Q: What is the target, and where does the binder sit?

A: It is a transcriptional repressor from Bacillota, possibly just one domain of it. The binder, an antibody Fv, is modelled against a mostly helical face and the neighboring loops. Every structure and binding effect here is computed, and none is measured.

Q: These are the sequences, numbered sequentially along each chain.

Target: MERFTIQRKLILDAVSELGHARIKDISKYLEAESYNVSLATIYRNIDSLVNDDLLKKVTLNLKEDYYEIKNQPNHDHFICEKCGKIIDVAPKFNDQKEYVDDLGNLVTSIAVTYYGICKDCKQKSK

Starting binder: VH: QVQLVESGGGVVQPGRSLRLSCAASGFIIGRKKIHWVRQAPGKGLEWVAVILAYGGFTYYADSVKGRFTISRDNSKNTLYLQMNSLRAEDTAVYYCARRDVDLGPDVTIRDIWGQGTMVTVSS VL: DIQMTQSPSTLSASVGDRVTITCRASQSINKALAWYQQKPGKAPKLLIYKASTLASGVPLRFSGSGSGTEFTLTISSLQPDDFATYYCQQHILIWTFGQGTKVEIK

Predicted starting complex, target first:
Amino acid sequence: MERFTIQRKLILDAVSELGHARIKDISKYLEAESYNVSLATIYRNIDSLVNDDLLKKVTLNLKEDYYEIKNQPNHDHFICEKCGKIIDVAPKFNDQKEYVDDLGNLVTSIAVTYYGICKDCKQKSK
Amino acid sequence: QVQLVESGGGVVQPGRSLRLSCAASGFIIGRKKIHWVRQAPGKGLEWVAVILAYGGFTYYADSVKGRFTISRDNSKNTLYLQMNSLRAEDTAVYYCARRDVDLGPDVTIRDIWGQGTMVTVSS
Amino acid sequence: DIQMTQSPSTLSASVGDRVTITCRASQSINKALAWYQQKPGKAPKLLIYKASTLASGVPLRFSGSGSGTEFTLTISSLQPDDFATYYCQQHILIWTFGQGTKVEIK
């Protein structure tokens, strides 16, 4: 129990500091902090943390899954097409809970992803 | 310029409460983990607490667990340390500190510390 | 809990001396060790992280070594600016400091 707690805490620390993290990003962060955790261990802890509603898998149209801390203000994502950075953006639609749409469907969640050129890449491309 | 400035220190009696503030400038306080560290007069450094970025998970030293609460107000860009049931051994300069790990091509680590605020717990 | 023990507590040295400070961890911390310098009335300054990596702007006369439970900070040729108190710190998730080593003028 307590051994799971330290590894879970280290992975929460990594995801918190990275903002949006793939499993390989978490591994690199933990190595930079001089704590070596196998990829299999990271994957199991991520799965557990998502099941415990502490992490959220970010639904993006990308090849690899990203994770973020669940307990945050509601937000959408911007993905830079030049550098791949994932940026949190304020939602432009009303942040509503569940509702029934005009077709009678129960809408339980909305996820919006923007694609474009981030400020930093736009400045470099002058 | 990135800065941390502590305030709220003073003289208080044992058993009383005090809230310290750590005002951040040059960065968004909710996007970085931040520590409290204290130093009793003439003594060494003692880690007190940390609050993680985004989700606000917290960890405490055993010496303060249950008495101190670390928190932040993102709208004021300010970190807090609520200190309850103060004891004489809590007398110290209190620092807030940030360690930043940059995972660029070369991993780099950088610290930012405030100048501290003095808390004196005495009769 | 991981405990950090430094030795010596106080060290007297002259400008130009080679100074060595040791730090022991109560259990393995791999290379998760930092060294700090602190001068009176000032906040601590990061010198070394990951046991042996110099922080930006730190003079090359400072070096760190070790892994596991035993760590060493070395100042190859002590300068007037180096008279200060030095702390080791483990940084696995939380921070734990050693008790400090004061380097004084002989």

How do we tell the residues apart?

A: Binder residues carry HC for heavy chain or LC for light chain, and unmarked residues are the target's. Each round is compared with the baseline, the best design so far.

Q: The first round changes HC Gly30 to Ser and HC Leu52 to Gln. The glycine, in CDR-H1, has no steady contact, and the leucine, in CDR-H2, grazes Asp13. Is affinity likely to rise or fall?

A: It is predicted to rise, and both changes enter the baseline. The serine makes no steady contact and the glutamine still only grazes Asp13, though HC Arg31 now rests against Gln72. A polar amide may suit an acidic neighbor better than leucine does, but neither change is tested alone.

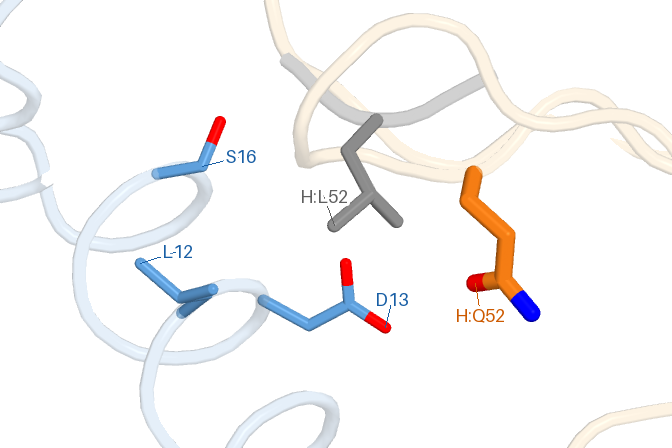
HC Leu52 to Gln beside Leu12, Asp13 and Ser16, with the old side chain gray, the new one orange and target residues blue. Dashes in these pictures mark polar contacts in a single prediction; some don't hold up in repeat predictions, and the text doesn't count them.

Q: Take HC Tyr54 to Ser with LC Leu93 to Phe. The CDR-H2 tyrosine lies against Phe4, Leu12, Asp13 and Ile69, with a backbone hydrogen bond to Asp13. The CDR-L3 leucine meets Ile6 and has a backbone bond to Tyr35. Does this damage the interface?

A: Yes, predicted binding suffers, so the baseline stays. Serine keeps only Leu12 and Ile69, while phenylalanine trades Ile6 for Lys9 and retains the Tyr35 bond. Lost hydrophobic packing at either position could be responsible.

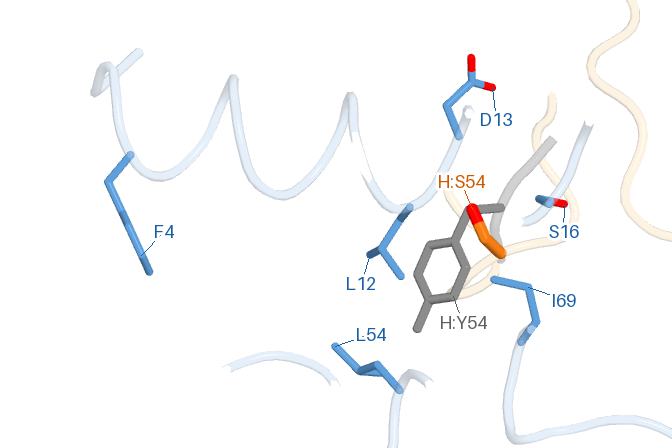
HC Tyr54 to Ser among Phe4, Leu12, Asp13 and Ile69.

Q: HC Tyr59 in CDR-H2 brushes Lys9, and LC Ile92 in CDR-L3 brushes Tyr35. With HC Tyr59 to Arg and LC Ile92 to Tyr, does the binder hold on any differently?

A: Not really; the predicted hold is about the same, and neither change is kept. The new tyrosine packs against Tyr35, while the arginine brings a positive charge near Lys9. The effects may cancel, or both may be small.

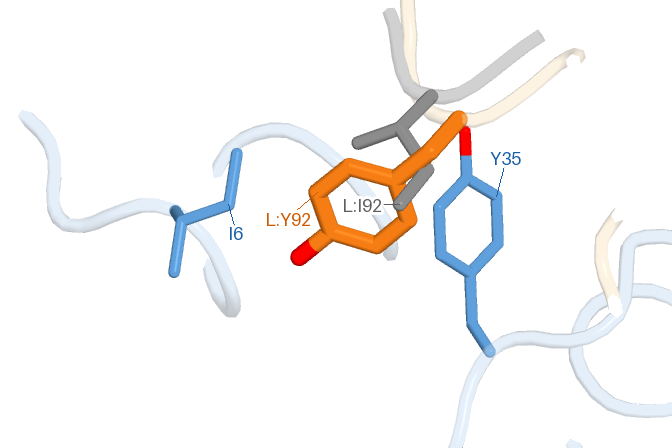
LC Ile92 to Tyr near Ile6 and Tyr35.

Q: HC Arg31, in CDR-H1, contacts Ile69 and Gln72 and has a backbone bond to Ser16. Would HC Arg31 to Leu gain or lose affinity?

A: It is expected to lose affinity and is dropped. Leucine only skims Ser16 and Glu17. CDR-H3 gains a backbone bond to Lys28, but the salt bridge from HC Arg98 to Glu17 disappears. Arginine's long, polar side chain probably helps seat the binder in this pose.

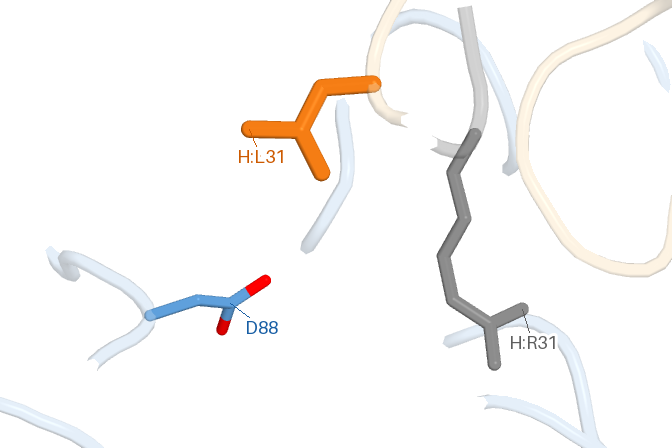
HC Arg31 to Leu with Asp88, the old binder overlaid on the new pose.

Q: Next come HC Gln52 to Phe and HC Tyr54 to Arg. The glutamine grazes Asp13, and the tyrosine covers Phe4, Leu12, Asp13 and Ile69. Is the interface harmed?

A: Yes, binding is predicted to weaken, and the pair is set aside. Phenylalanine presses on Asp13. Arginine reaches Gly19, hydrogen-bonds to Gln72 and the Ser16 backbone, and forms a salt bridge with Asp88, while CDR-H1 loses bonds to Ser16 and Glu17. A nonpolar ring against a carboxylate may be costly, though the two changes cannot be separated here.

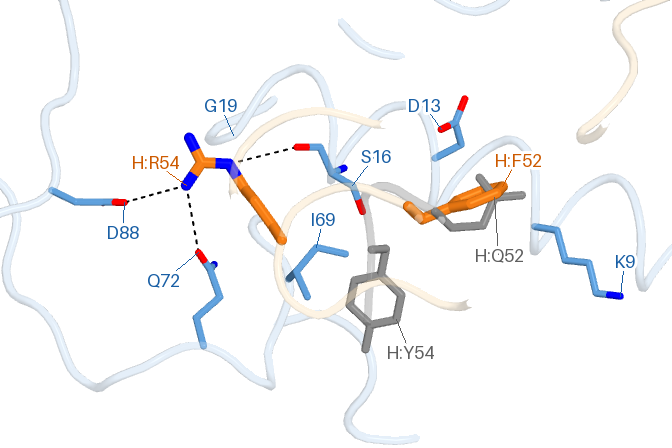
HC Tyr54 to Arg and HC Gln52 to Phe near Asp13, Ser16, Gln72 and Asp88, the old binder overlaid on the new pose.

Q: What about HC Tyr59 to Asn alone, given the tyrosine's light touch on Lys9? Does the grip change?

A: It is modelled as much the same, so the baseline stands. Asparagine has no steady contact, and HC Arg31 and HC Phe57 slip off Gln72 and Phe4, respectively. The tyrosine seems to contribute little.

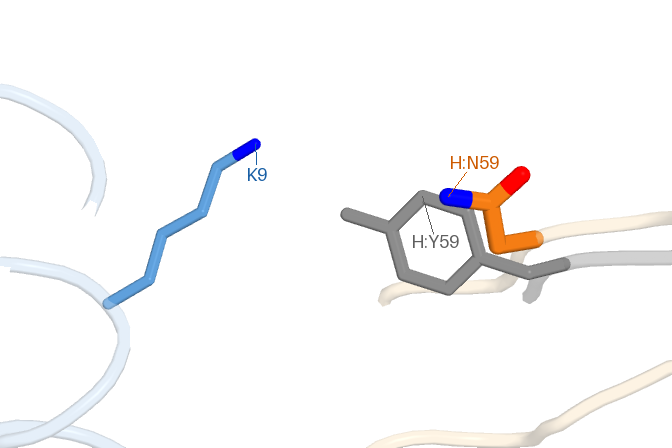
HC Tyr59 to Asn near Lys9.

Q: Consider HC Tyr59 to Phe, again beside Lys9, with HC Leu103 to Arg. That CDR-H3 leucine nestles against Leu18, Asp25 and Lys28. Is a gain or a loss likely?

A: A large loss is predicted, and both are discarded. The variant has no reliable modelled placement, so its contacts are unknown. Since HC position 59 tolerates other changes, suspicion falls on the arginine, which would bring positive charge near Lys28 and nonpolar Leu18.

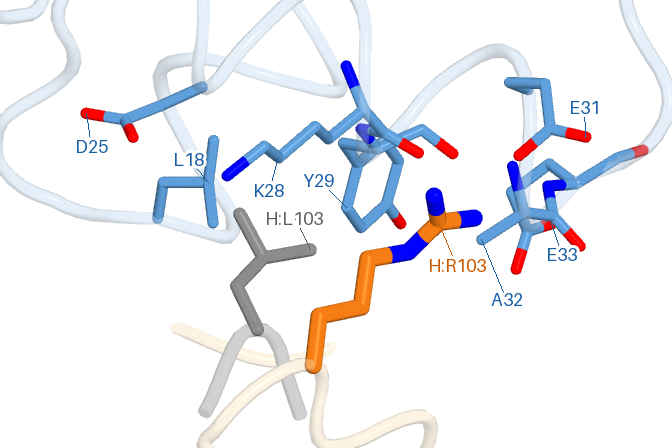
HC Leu103 to Arg near Leu18, Asp25, Lys28 and Tyr29, the variant overlaid on the earlier pose.

Q: HC Ala53, in CDR-H2, sits against Asp13 and Glu17 with a backbone bond to Ser16. LC His91, in CDR-L3, touches Glu33. Do HC Ala53 to Leu and LC His91 to Gln damage the interface?

A: Yes, computed binding suffers, and neither is retained. Leucine contacts Leu12, Ser16 and Ile69 instead, without the backbone bond. Glutamine leaves Glu33 and makes a backbone bond to Tyr35. The alanine's small size may let its loop approach the helix closely, but either change could cause the loss.

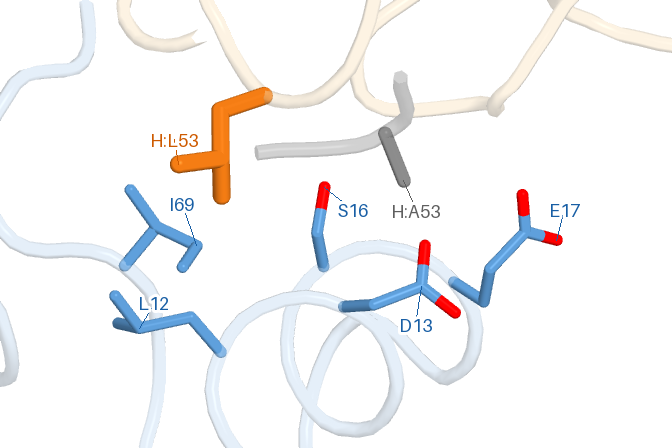
HC Ala53 to Leu among Leu12, Asp13, Ser16, Glu17 and Ile69.

Q: Suppose we combine HC Tyr54 to Phe, at the Phe4, Leu12, Asp13 and Ile69 patch, with LC His91 to Asn, beside Glu33. Does the binder hold differently?

A: No, the prediction is about level, and the baseline is unchanged. Phenylalanine reproduces the tyrosine's contacts, suggesting that the hydroxyl is dispensable. Asparagine only brushes Glu33 and Tyr35, at no evident cost.

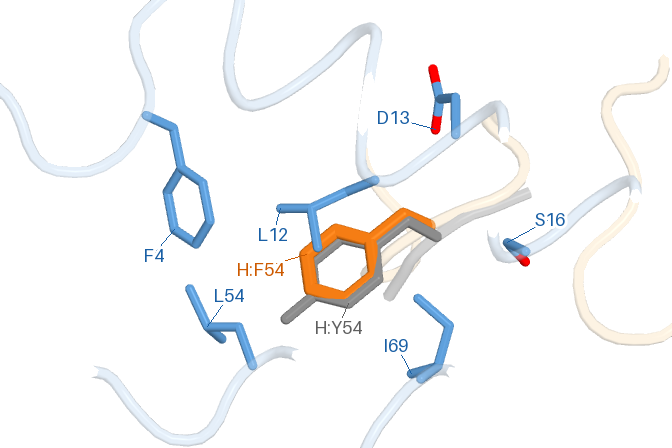
HC Tyr54 to Phe among Phe4, Leu12, Asp13 and Ile69.

Q: Now pair HC Tyr54 to Arg with HC Phe57 to Val. The tyrosine occupies that same patch, and the CDR-H2 phenylalanine leans on Phe4. Does affinity go up or down?

A: It is predicted to go up, and both join the baseline. Arginine hydrogen-bonds to the backbone of Ser16 and Glu17 and lies against Gly19 and Gln72, while valine grazes Leu12. HC Lys33 and HC Gln52 close in on Asp13, although CDR-H1 again loses bonds to Ser16 and Glu17. Arginine is well suited to backbone carbonyls near a helix end. Yet it fared worse alongside HC Phe52, so any benefit seems to depend on its neighbors.

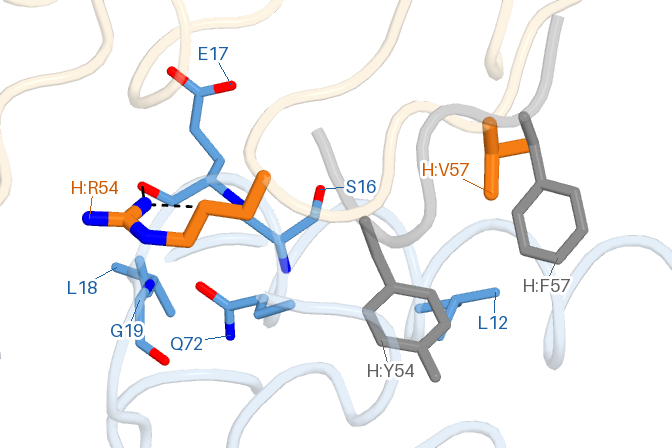
HC Tyr54 to Arg and HC Phe57 to Val near Leu12, Ser16, Glu17 and Gln72, the old binder overlaid on the new pose.

Q: HC Lys33, in CDR-H1, has a salt bridge with Asp13 and a backbone bond to Glu17. LC Asn30, in CDR-L1, skims Ser34 and Asn36. Would HC Lys33 to Arg with LC Asn30 to Arg hurt the interface?

A: Yes, predicted binding suffers badly, and the pair is rejected. No dependable pose emerges to show new contacts. Arginine preserves lysine's charge, but its broader tip may not fit beside Asp13. The LC change could also be responsible.

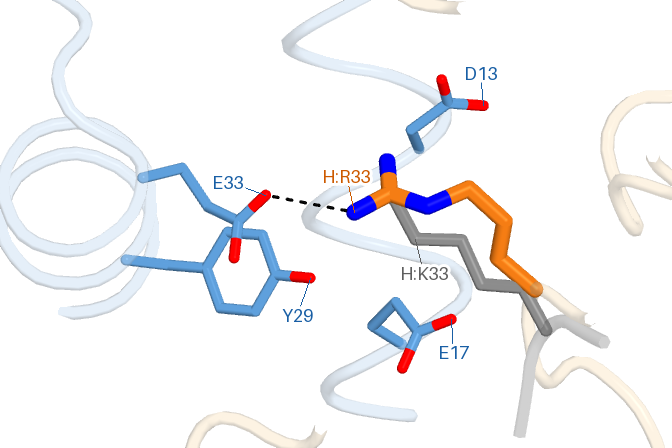
HC Lys33 to Arg near Asp13, Glu17, Tyr29 and Glu33.

Q: LC Ala32, in CDR-L1, lightly touches Glu33, Ser34 and Tyr35. Does LC Ala32 to Asn alter the hold?

A: Yes, the modelled hold is far weaker, so alanine stays. Asparagine adds a hydrogen bond to the Glu33 backbone, which does not explain the loss. A larger, polar group may crowd this spot or shed water at a cost that the bond cannot repay.

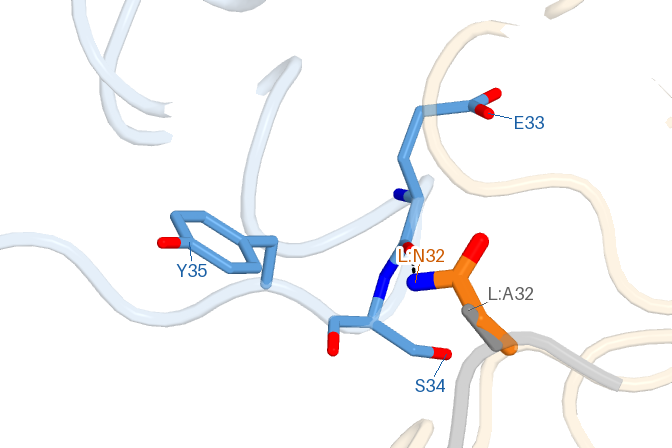
LC Ala32 to Asn beside Glu33, Ser34 and Tyr35.

Q: HC Leu103 now rests on Lys28 and Tyr29, and LC Lys31 in CDR-L1 has a backbone bond to Ser34. Are HC Leu103 to Met and LC Lys31 to Asp likely to gain or lose affinity?

A: They are expected to lose a great deal, and neither is carried forward. Methionine adds contacts with Leu18 and Asp25, and aspartate adds a bond to Ser34. However, HC Gln52 and HC Arg54 lose their bonds to Asp13, Ser16 and Glu17, while CDR-H1 regains some. Reversing a charge near acidic Glu33 may shift the binder, but methionine is not cleared.

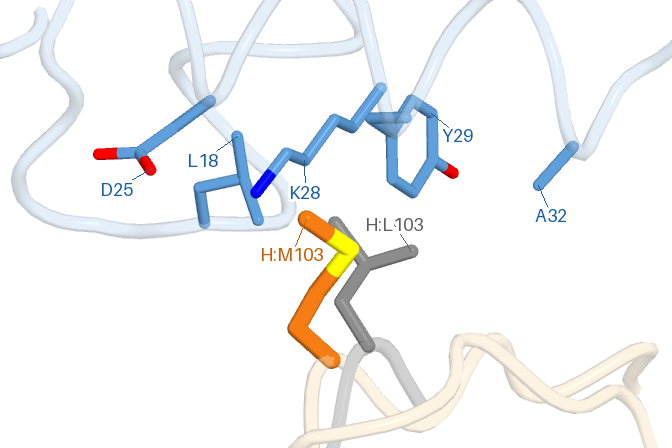
HC Leu103 to Met among Leu18, Asp25, Lys28 and Tyr29.

Q: HC Asp111, in CDR-H3, has no steady target contact. Does HC Asp111 to Thr damage the interface?

A: No, it is predicted to benefit binding and enters the baseline. Threonine makes no steady contact either, but HC Arg99 gains a salt bridge with Glu33, HC Leu103 a backbone bond to Lys28, and LC His91 a hydrogen bond to Tyr35. Removing the negative charge may free HC Arg99 or reshape the loop.

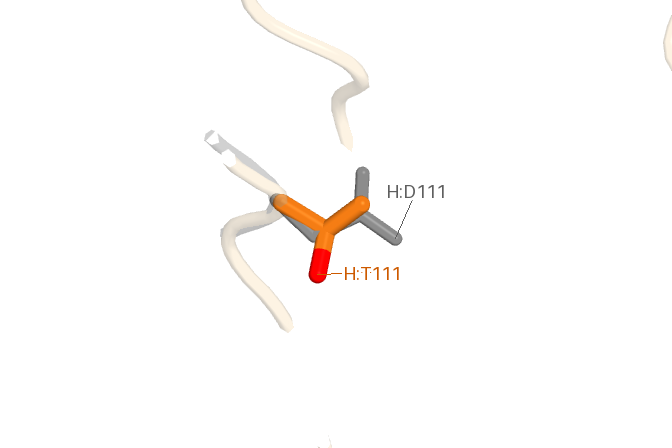
HC Asp111 to Thr, with no target residue close enough to be drawn.

Q: HC Leu103 has that backbone bond and lies against Lys28 and Tyr29. With HC Leu103 to Phe, is the hold any different?

A: Not really; it is computed to be about the same, and leucine remains. The ring covers Lys28, Tyr29 and Ala32 but lacks the backbone bond. This patch apparently accepts either bulky, nonpolar shape.

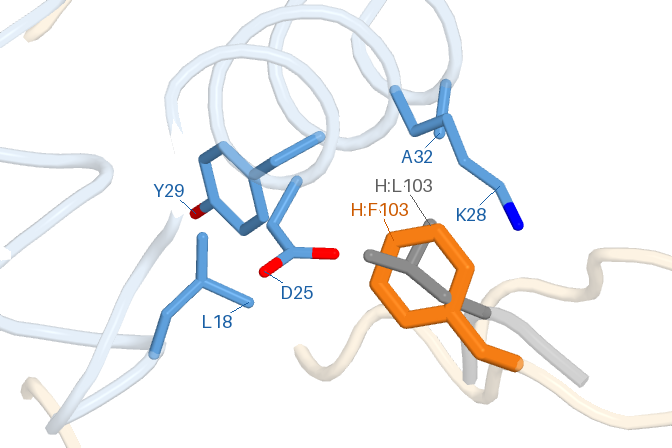
HC Leu103 to Phe near Lys28, Tyr29 and Ala32.

Q: Which design is best overall?

A: It carries HC Gly30 to Ser, HC Leu52 to Gln, HC Tyr54 to Arg, HC Phe57 to Val and HC Asp111 to Thr. It is predicted to bind far better than the start, with a confidently modelled interface.

Final binder: VH: QVQLVESGGGVVQPGRSLRLSCAASGFIISRKKIHWVRQAPGKGLEWVAVIQARGGVTYYADSVKGRFTISRDNSKNTLYLQMNSLRAEDTAVYYCARRDVDLGPDVTIRTIWGQGTMVTVSS VL: DIQMTQSPSTLSASVGDRVTITCRASQSINKALAWYQQKPGKAPKLLIYKASTLASGVPLRFSGSGSGTEFTLTISSLQPDDFATYYCQQHILIWTFGQGTKVEIK

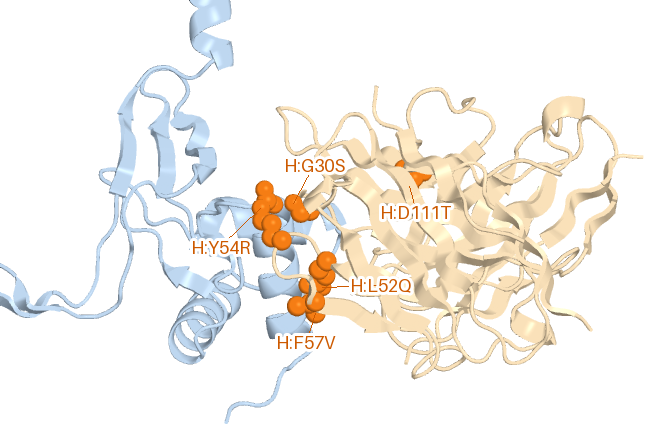
The whole final complex, with the target pale blue, the binder pale orange and side chains that differ from the start as orange spheres.

Q: What does this target want from a binder?

A: The predictions favor positive and polar groups facing its acidic residues: HC Lys33 and HC Gln52 at Asp13, HC Lys32 at Glu17, and HC Arg99 at Glu33. HC Arg54, accompanied by HC Val57, supplies hydrogen bonds to the Ser16 and Glu17 backbone.

Nonpolar side chains cover the rest, with HC Val101 on Tyr29, leucine or phenylalanine at HC position 103 on Lys28 and Tyr29, and LC Ile92 and LC Leu93 across Ile6, Leu10 and Tyr35. The predictions also favor a small LC Ala32 and threonine over aspartate at HC position 111, while HC position 59 is permissive.

The clearest changes to avoid are LC Ala32 to Asn and HC Arg31 to Leu. Paired changes also cast suspicion on added bulk at HC positions 33, 52 and 53, arginine at HC position 103, and aspartate at LC position 31. An extra contact does not by itself mean better predicted binding.